Design review of an antibody Fv against Cyanothece PCC 8801 NifK

The target was Cyanothece PCC 8801 NifK, possibly a single domain of it: MTVATENNPTPEAFADLKKKVRKLNSKAGQMKMDLHDLAEGLPTDYQDLMETAQRTYDIFSELDHLKKKLKNWEEALK

The starting antibody Fv was: VH: QVQLQESGPGLVKPSQTLSLTCSFSGFPVSPSSLSIGWIRQPSGKGLEWLAHISWGGIKRYNPSLKSRLTISKDTSKNQVSLKITSVTAADTAVYFCAHEVVMLGYFDYWGQGTLVTVSS VL: DIQMTQSTSSLSASVGDRVTITCRASQSINDDLNWYQQKPGKAVKLLIYYADLLESGVPSRFSGSGSGTDYTLTISSLQQEDFATYFCQQFGGLRLTFGQGTKLEIK

This is the structural model for those sequences.
């Protein structure tokens, strides 16, 4: 099995990246809803604000990087 | 190169406070943004999550142990500390620190662990 | 609180075998499940996160599957270095909890 690199993707690695992006998009949607629900319930559970914000930022930041990588790999494979 | 190393007393007497330190290095981001957790494993038994400290000093504790646990972070020294008060033989275990990726609740890098024995 | 059960505590297999290790949650956990490998004298190693995503540097013979309450770690062709204890871990509840572990031994 050939190991993918940033500049030399394989069809298998591309499929794995697509799966990762799809799954993280779903989780990001859940985190967005959690952040919304937390905000709607304030001041209840205000102690959870910082962690919930961190989780939400981290997943969207990761998605931004992965979507750019996915686009680059799609171009390279064509 | 990401590295984590636990440091602890080895032997602690019952009713005393157990203090542990995790030293970490090789992470590409600021120490203030890192999340570090503590997990323990009694001999021949499973893993038990104890606590984590994350972004901005946010702390979570295992609810069954919360009254006895204190986690803290010294970002200037790249260290996280855990204290467990009023120890008993049930606290004898190998103690691990690990880096947590909080968004998906997993520990991607672990220390090798340090054995702590509570013995009279 | 969510309990994680690994029904098999020890499992014997030979190099080249296909091995399946199972983990059951006491309630649905929406793929909030990770898999780890533990060997004596070595740091614990993450294998699979979020039910079926392979950690970087982990051999492709490892895979995760499942949904809801039932999750599986599969090793498609067992290698000598794969003899270890395997733990599942959930992160959807009040606290992170681990399964009790499945020790994979040489037959």
């Amino acid at each position: 099995m050939t190991v993918a690199t940033e500049n030399n993707p394989t069809p298998e690695a591309f499929a794995d990246l697509k799966k990762k992006v799809r799954k993280l998009n779903s989780k990001a949607g859940q985190m967005k809803m959690d952040l919304h629900d937390l905000a709607e319930g304030l001041p209840t559970d205000y102690q959870d604000l910082m962690e919930t914000a961190q989780r939400t930022y981290d997943i969207f930041s990761e998605l931004d990087h992965l979507k750019k990588k996915l686009k680059n790999w799609e171009e390279a494979l064509k | 190169q990401v590295q984590l190393q636990e440091s602890g007393p080895g032997l602690v007497k019952p009713s005393q406070t157990l203090s542990l330190t995790c030293s970490f290095s090789g992470f590409p981001v600021s120490p203030s943004s890192l999340s570090i957790g503590w997990i323990r494993q009694p001999s021949g038994k499973g893993l038990e999550w104890l606590a984590h400290i994350s972004w901005g000093g946010i702390k979570r504790y295992n609810p069954s142990l919360k009254s006895r646990l204190t986690i803290s972070k010294d970002t200037s020294k790249n260290q996280v500390s855990l204290k467990i008060t009023s120890v008993t033989a049930a606290d004898t275990a190998v103690y691990f620190c690990a880096h947590e990726v909080v968004m998906l609740g997993y520990f991607d890098y672990w220390g090798q662990g340090t054995l702590v024995t509570v013995s009279s | 609180d969510i309990q994680m059960t690994q029904s098999t505590s020890s499992l014997s297999a030979s190099v080249g075998d296909r091995v399946t290790i199972t983990c059951r949650a006491s309630q649905s956990i929406n793929d909030d499940l990770n898999w780890y490998q533990q060997k004596p004298g070595k740091a614990v190693k993450l294998l699979i996160y979020y039910a079926d995503l392979l950690e970087s540097g982990v051999p492709s013979r490892f895979s995760g599957s499942g949904s809801g309450t039932d999750y599986t770690l599969t090793i498609s062709s067992l290698q000598q270095e794969d003899f270890a204890t395997y733990f599942c871990q959930q992160f959807g509840g009040l606290r992170l909890t681990f399964g009790q572990g499945t020790k994979l031994e040489i037959k």

The site was helical and had a basic side and a largely acidic side. The light chain faced target K19, K20, K23 and K27, while the heavy chain covered the stretch from target M50 to E62 and reached across to target L24 and K27. Binder residues are marked heavy or light, numbered sequentially along each chain. All structures and outcomes here were predicted by computation, and none was measured.

The first mutant, heavy I58L with light D32G/Y50S, was predicted to render the binder far less potent than the start. Light G32 gave up the salt bridge to target K27. Light S50 kept a backbone hydrogen bond to target K23 but lost the ring's packing against target K23 and K27, while heavy L58 traded target E51 for Q54. Uncovering the lysines was a plausible cause, though no swap was tested alone.

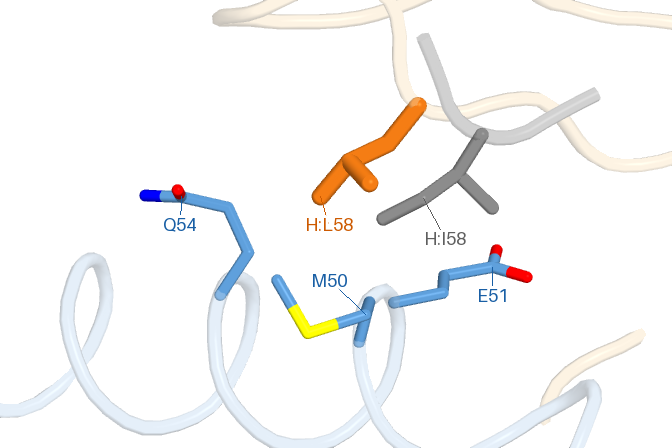
Heavy I58L is shown with the old side chain in gray, the new one in orange, and target M50, E51 and Q54 in blue. In every panel, a dashed line is a polar contact in that particular model; the text counts only contacts that most of the models share.

Versus the start, heavy I58L with light L94V was predicted to be the stronger binder, and it became the best design so far. Heavy L58 lay against target M50 and Q54, where the isoleucine had met M50 and E51. Light position 94 made no lasting contact before or after, so the visible change was in the heavy chain, although either swap could have helped.

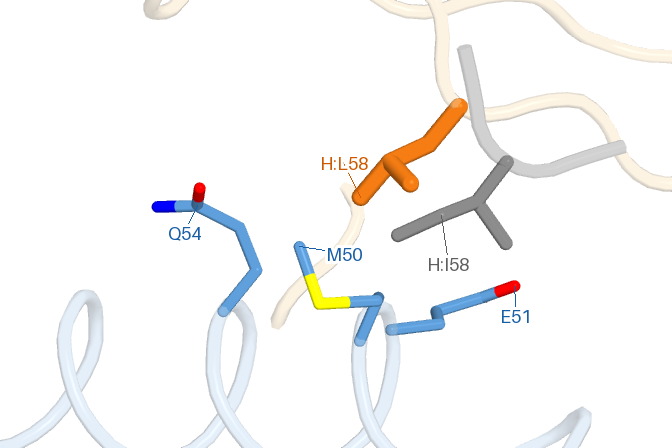
Heavy I58L is shown with target M50, E51 and Q54.

Were the binder to take on light Y50D/F91Y, the expected result would be a large loss of binding. The mutant could not be placed reliably on the target. Light F91 had only grazed target K27, whereas light Y50 had covered target K23 and K27. Lysine has a long hydrocarbon stem, which may suit a ring better than a short aspartate.

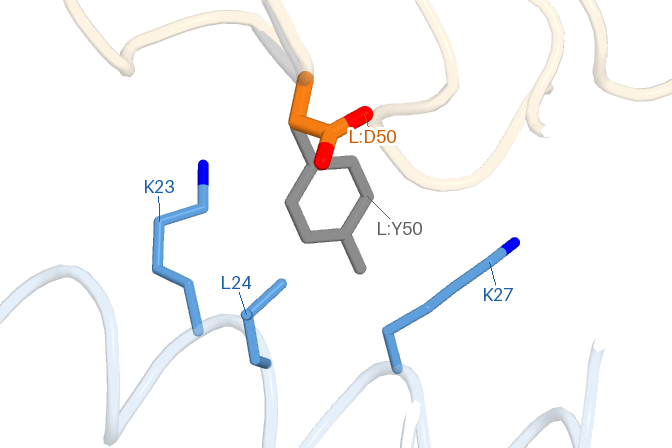
Light Y50D is overlaid on the earlier design's pose with target K23, L24 and K27.

Against the target, heavy S54T with light N30R was predicted to perform better than the best design so far, and both swaps were kept. Light N30 had only brushed target Q30. The longer arginine rested on it and reached a salt bridge with target D34, despite lying near the like charge of target K27. Heavy T54 added a faint contact with target Q54. The new charge pair seemed the likelier contributor, but it was not isolated.

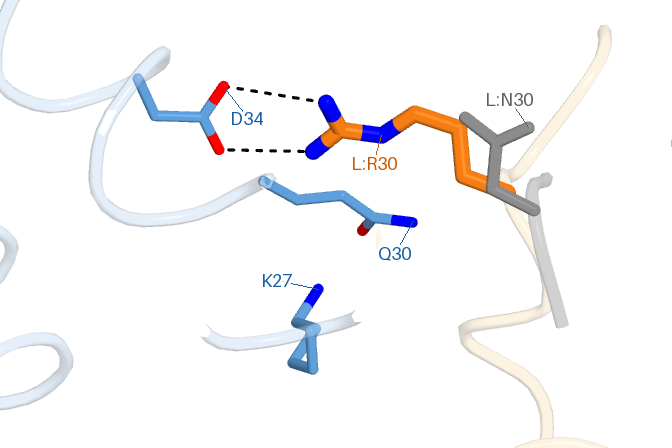
Light N30R is shown with target K27, Q30 and D34.

Light R30S/D52N was predicted to make the binder far less potent than the best design so far. No dependable binding arrangement emerged. The swaps removed the charges that had paired light R30 with target D34 and light D52 with target K19 and K23, which suggested that these pairs helped hold the light chain in place.

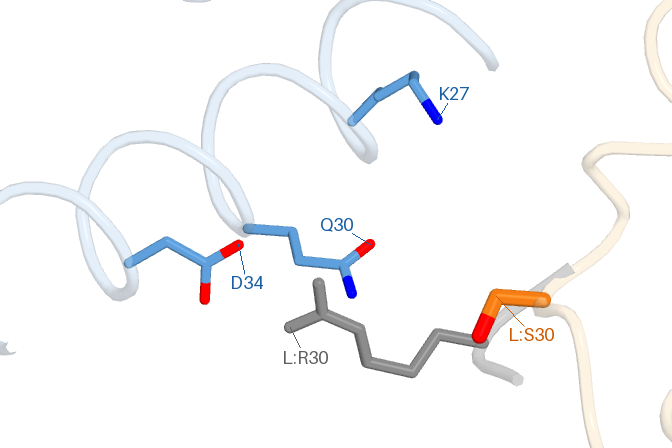
Light R30S is shown with target K27, Q30 and D34.

Versus the best design so far, light D52I/L53Y was modelled as much the weaker binder. Its position on the target was uncertain. Isoleucine could not replace the salt bridges of light D52, and tyrosine may have fitted poorly where light L53 had nestled among target K19, K20 and K23.

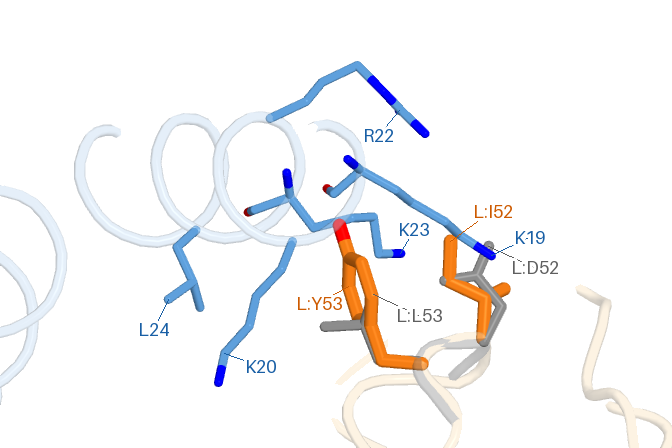
Light D52I/L53Y is overlaid on the earlier design's pose with target K19, K20, R22, K23 and L24.

With heavy H52Y/L104Y and light Y50W, the predicted result was a loss of binding. Heavy Y52 turned a marginal contact with target E51 into a hydrogen bond, and light W50 added target L24 to its packing. However, heavy Y104 left target L24 and K27 for K20, the binder shifted, and heavy V102 came away from target R55. The added contacts apparently did not repay that rearrangement.

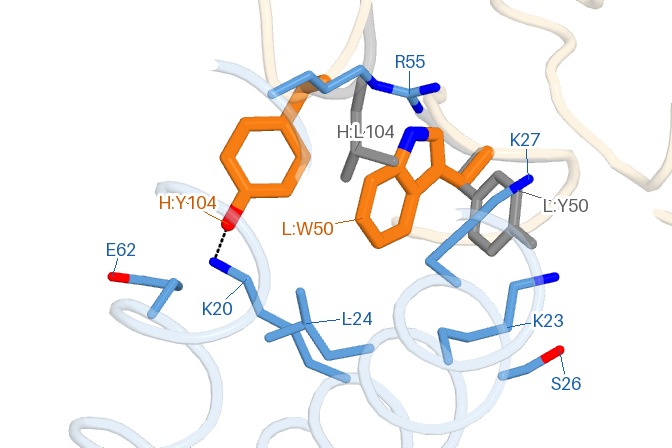
Light Y50W and heavy L104Y are shown with target K20, K23, L24, S26, K27, R55 and E62.

Heavy L104I with light D31Y/L53Q was computed to perform far worse than the best design so far. The model found no convincing placement. Light D31 had formed a salt bridge with target K23, and the replaced leucines had lain along the same lysine-rich stretch, so lost charge, altered packing or both could have been responsible.

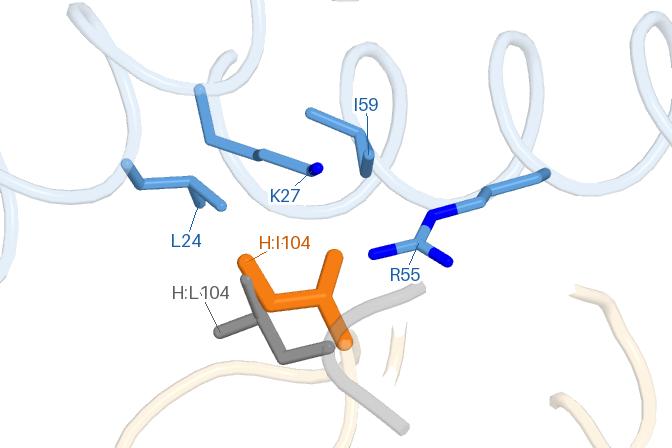
Heavy L104I is shown with target L24, K27, R55 and I59.

Heavy R60N with light R30Y was expected to leave the binder far less potent than the best design so far. Heavy R60 had formed salt bridges with target D48 and E51, whereas asparagine offered only a hydrogen bond to the latter. Light Y30 lost the pairing with target D34 and scarcely reached target Q30. These acidic spots probably favored long, positively charged partners.

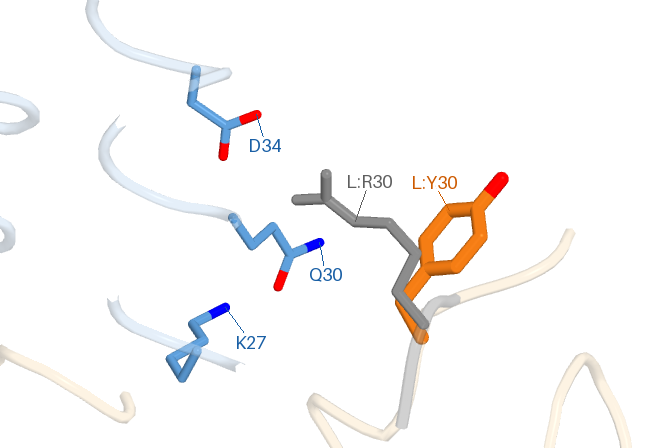
Light R30Y is shown with target K27, Q30 and D34.

Versus the best design so far, light Y50W/D52E was predicted to be a far weaker binder. Light E52 kept the salt bridge to target K23 but let go of target K19, and light W50 gained target L24 while losing the backbone hydrogen bond to target K23. The heavy CDR3 contacts also rearranged. Although both swaps preserved chemical character, their extra size may have spoiled the fit.

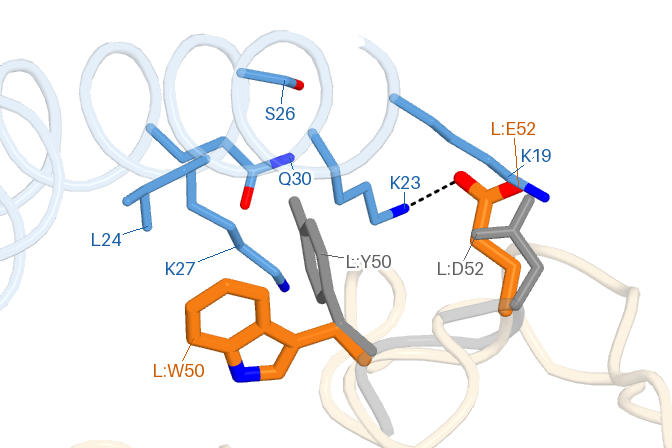
Light Y50W/D52E is shown with target K19, K23, L24, S26, K27 and Q30.

Were the binder to adopt light R30H/L53W, the modelled result would be weaker binding. Light H30 made no persistent contact, forfeiting target Q30 and D34. Light W53 touched target L24 in place of K19, and light D52 lost its backbone hydrogen bond to that lysine. Either set of losses could have explained the decline.

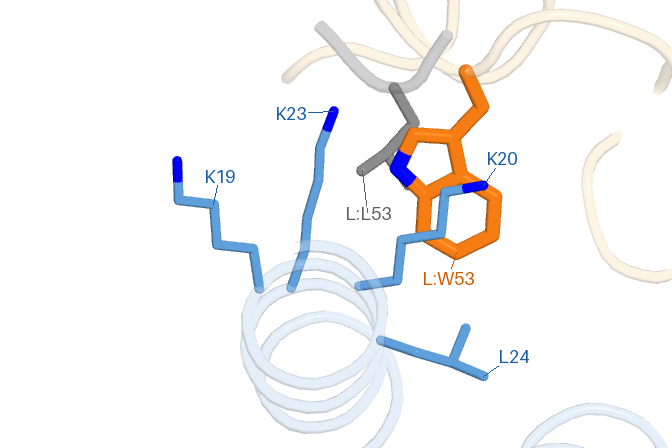
Light L53W is shown with target K19, K20, K23 and L24.

Against the target, light Y50T/L53I was predicted to perform far worse than the best design so far. Both new residues still met target K23, but light T50 no longer covered target K27, and light I53 missed target K19 and K20. Side chains that branch close to the backbone seemed to lack the reach to span these lysines.

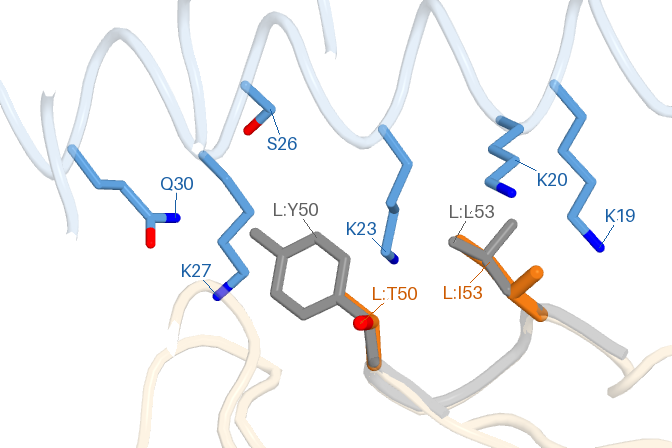
Light Y50T/L53I is shown with target K19, K20, K23, S26, K27 and Q30.

Heavy L58V/R60F with light Y50W was computed to render the binder much less potent than the best design so far. Heavy V58 lost target M50, and heavy F60 lay against target E51 and Q54 without the arginine's salt bridges. Light W50 spread onto target K20 and L24, but the binder moved and heavy M103 left target I59 and E62. Broader aromatic packing apparently could not offset these losses.

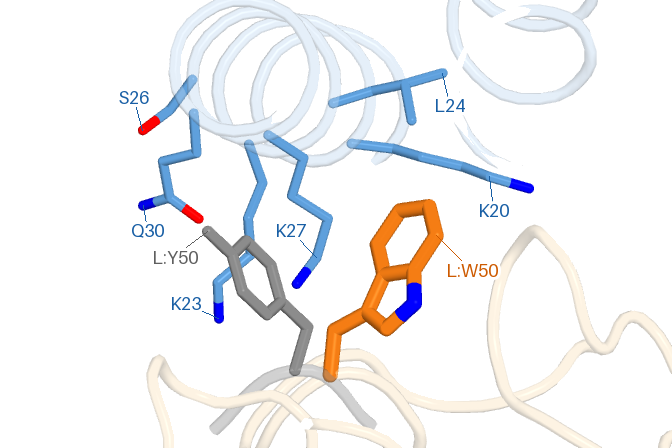
Light Y50W is shown with target K20, K23, L24, S26, K27 and Q30.

Versus the best design so far, light R30F/Y49K/Y50D was expected to be by far the weaker binder. The complex was too uncertain for new contacts to be read. The swaps removed the charged partner of target D34 and the ring over target K23 and K27, and light K49 may have brought a repelling charge near target K20.

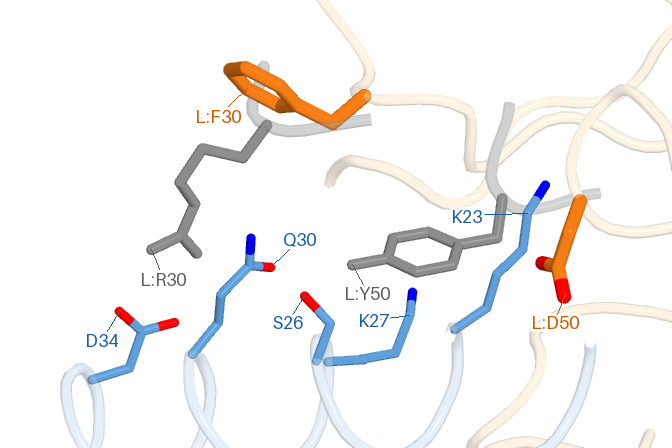
Light R30F/Y50D is shown with target K23, S26, K27, Q30 and D34.

With heavy W55Y/G56L and light D32N, the predicted result was an improvement in binding, and this mutant became the best design so far. Heavy positions 55 and 56 had made no stable contact in the preceding design. Now both leaned on target Q54, and heavy Y55 also packed against and hydrogen-bonded to target D58. Light N32 exchanged a salt bridge with target K27 for hydrogen bonds to target K27 and Q30, and light R30 no longer sat close to that lysine. The gain could have come from either chain.

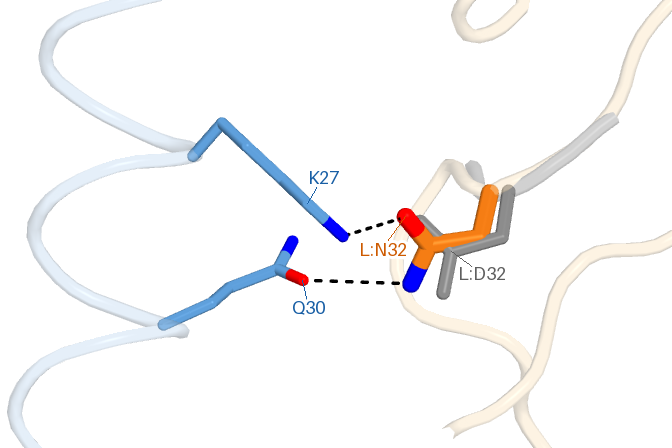
Light D32N is shown with target K27 and Q30.

Light Y50K/V94Y was modelled as performing far worse than the best design so far. Light Y94 gained packing with target D48 and E51 and a hydrogen bond to target T52. Light K50 still lay along target K23 and K27 but lost the hydrogen bonds to target K23 and Q30, and light D52 lost its salt bridge to target K19. A positive charge among lysines probably outweighed the new contacts.

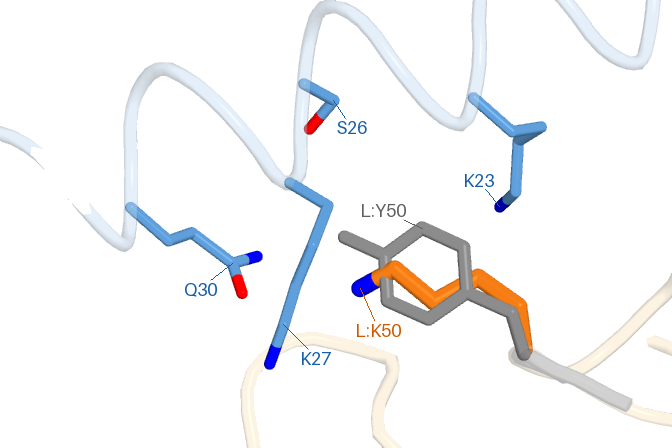
Light Y50K is shown with target K23, S26, K27 and Q30.

Light R30L/D52G was predicted to make the binder less potent than the best design so far. Light L30 retained the contacts with target Q30, and light G52 the backbone hydrogen bond to target K19. The salt bridges to target D34, K19 and K23 disappeared, along with some packing on target K23, which again pointed to the value of the charged side chains.

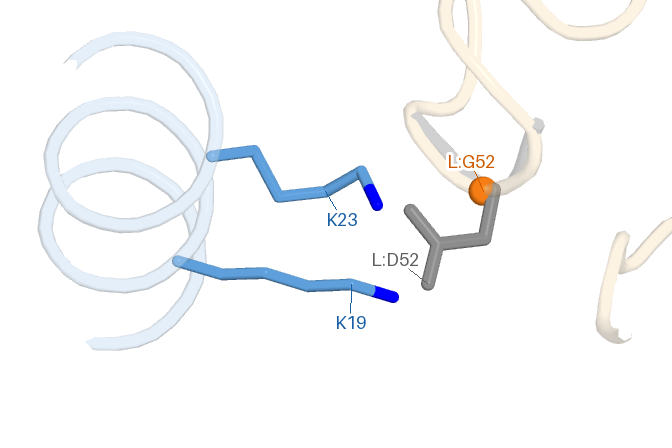
Light D52G is shown with target K19 and K23.

The best design overall carried heavy S54T/W55Y/G56L/I58L and light N30R/D32N/L94V. It was predicted to bind far better than the start, with a confidently modelled interface.

Its sequence was: VH: QVQLQESGPGLVKPSQTLSLTCSFSGFPVSPSSLSIGWIRQPSGKGLEWLAHITYLGLKRYNPSLKSRLTISKDTSKNQVSLKITSVTAADTAVYFCAHEVVMLGYFDYWGQGTLVTVSS VL: DIQMTQSTSSLSASVGDRVTITCRASQSIRDNLNWYQQKPGKAVKLLIYYADLLESGVPSRFSGSGSGTDYTLTISSLQQEDFATYFCQQFGGVRLTFGQGTKLEIK

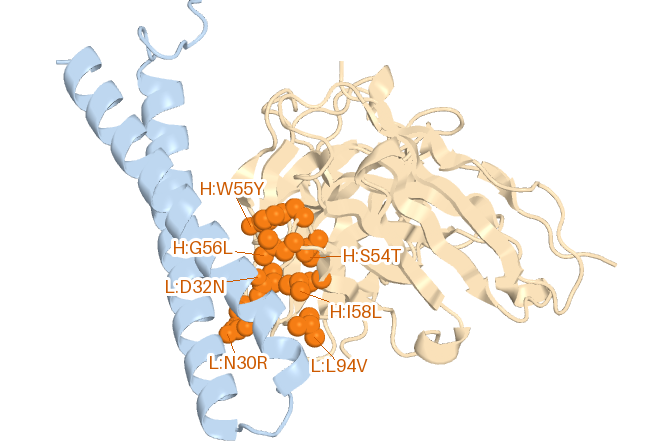
The final complex is shown with the target in pale blue, the binder in pale orange, and side chains that differ from the start as orange spheres.

On the target's basic side, the predictions favored both pairing with the lysine charges and covering their stems. Aspartates at light 31 and 52 supplied the charge, while light Y50, light L53 and heavy L104 supplied the packing. A neutral hydrogen-bonding residue sufficed at light 32. Arginines were preferred opposite the acids, at light 30 for target D34 and at heavy 60 for target E51. Heavy T54, Y55, L56 and L58 gathered around target Q54, with nonpolar heavy V102 and M103 covering target R55, D58, I59 and E62.

The predictions argued against removing those arginines, or replacing light Y50, light D52, light L53 or heavy L104, even with similar residues. Every mutant that did so fared worse, although the swaps always came in combination and their individual effects remained inferences.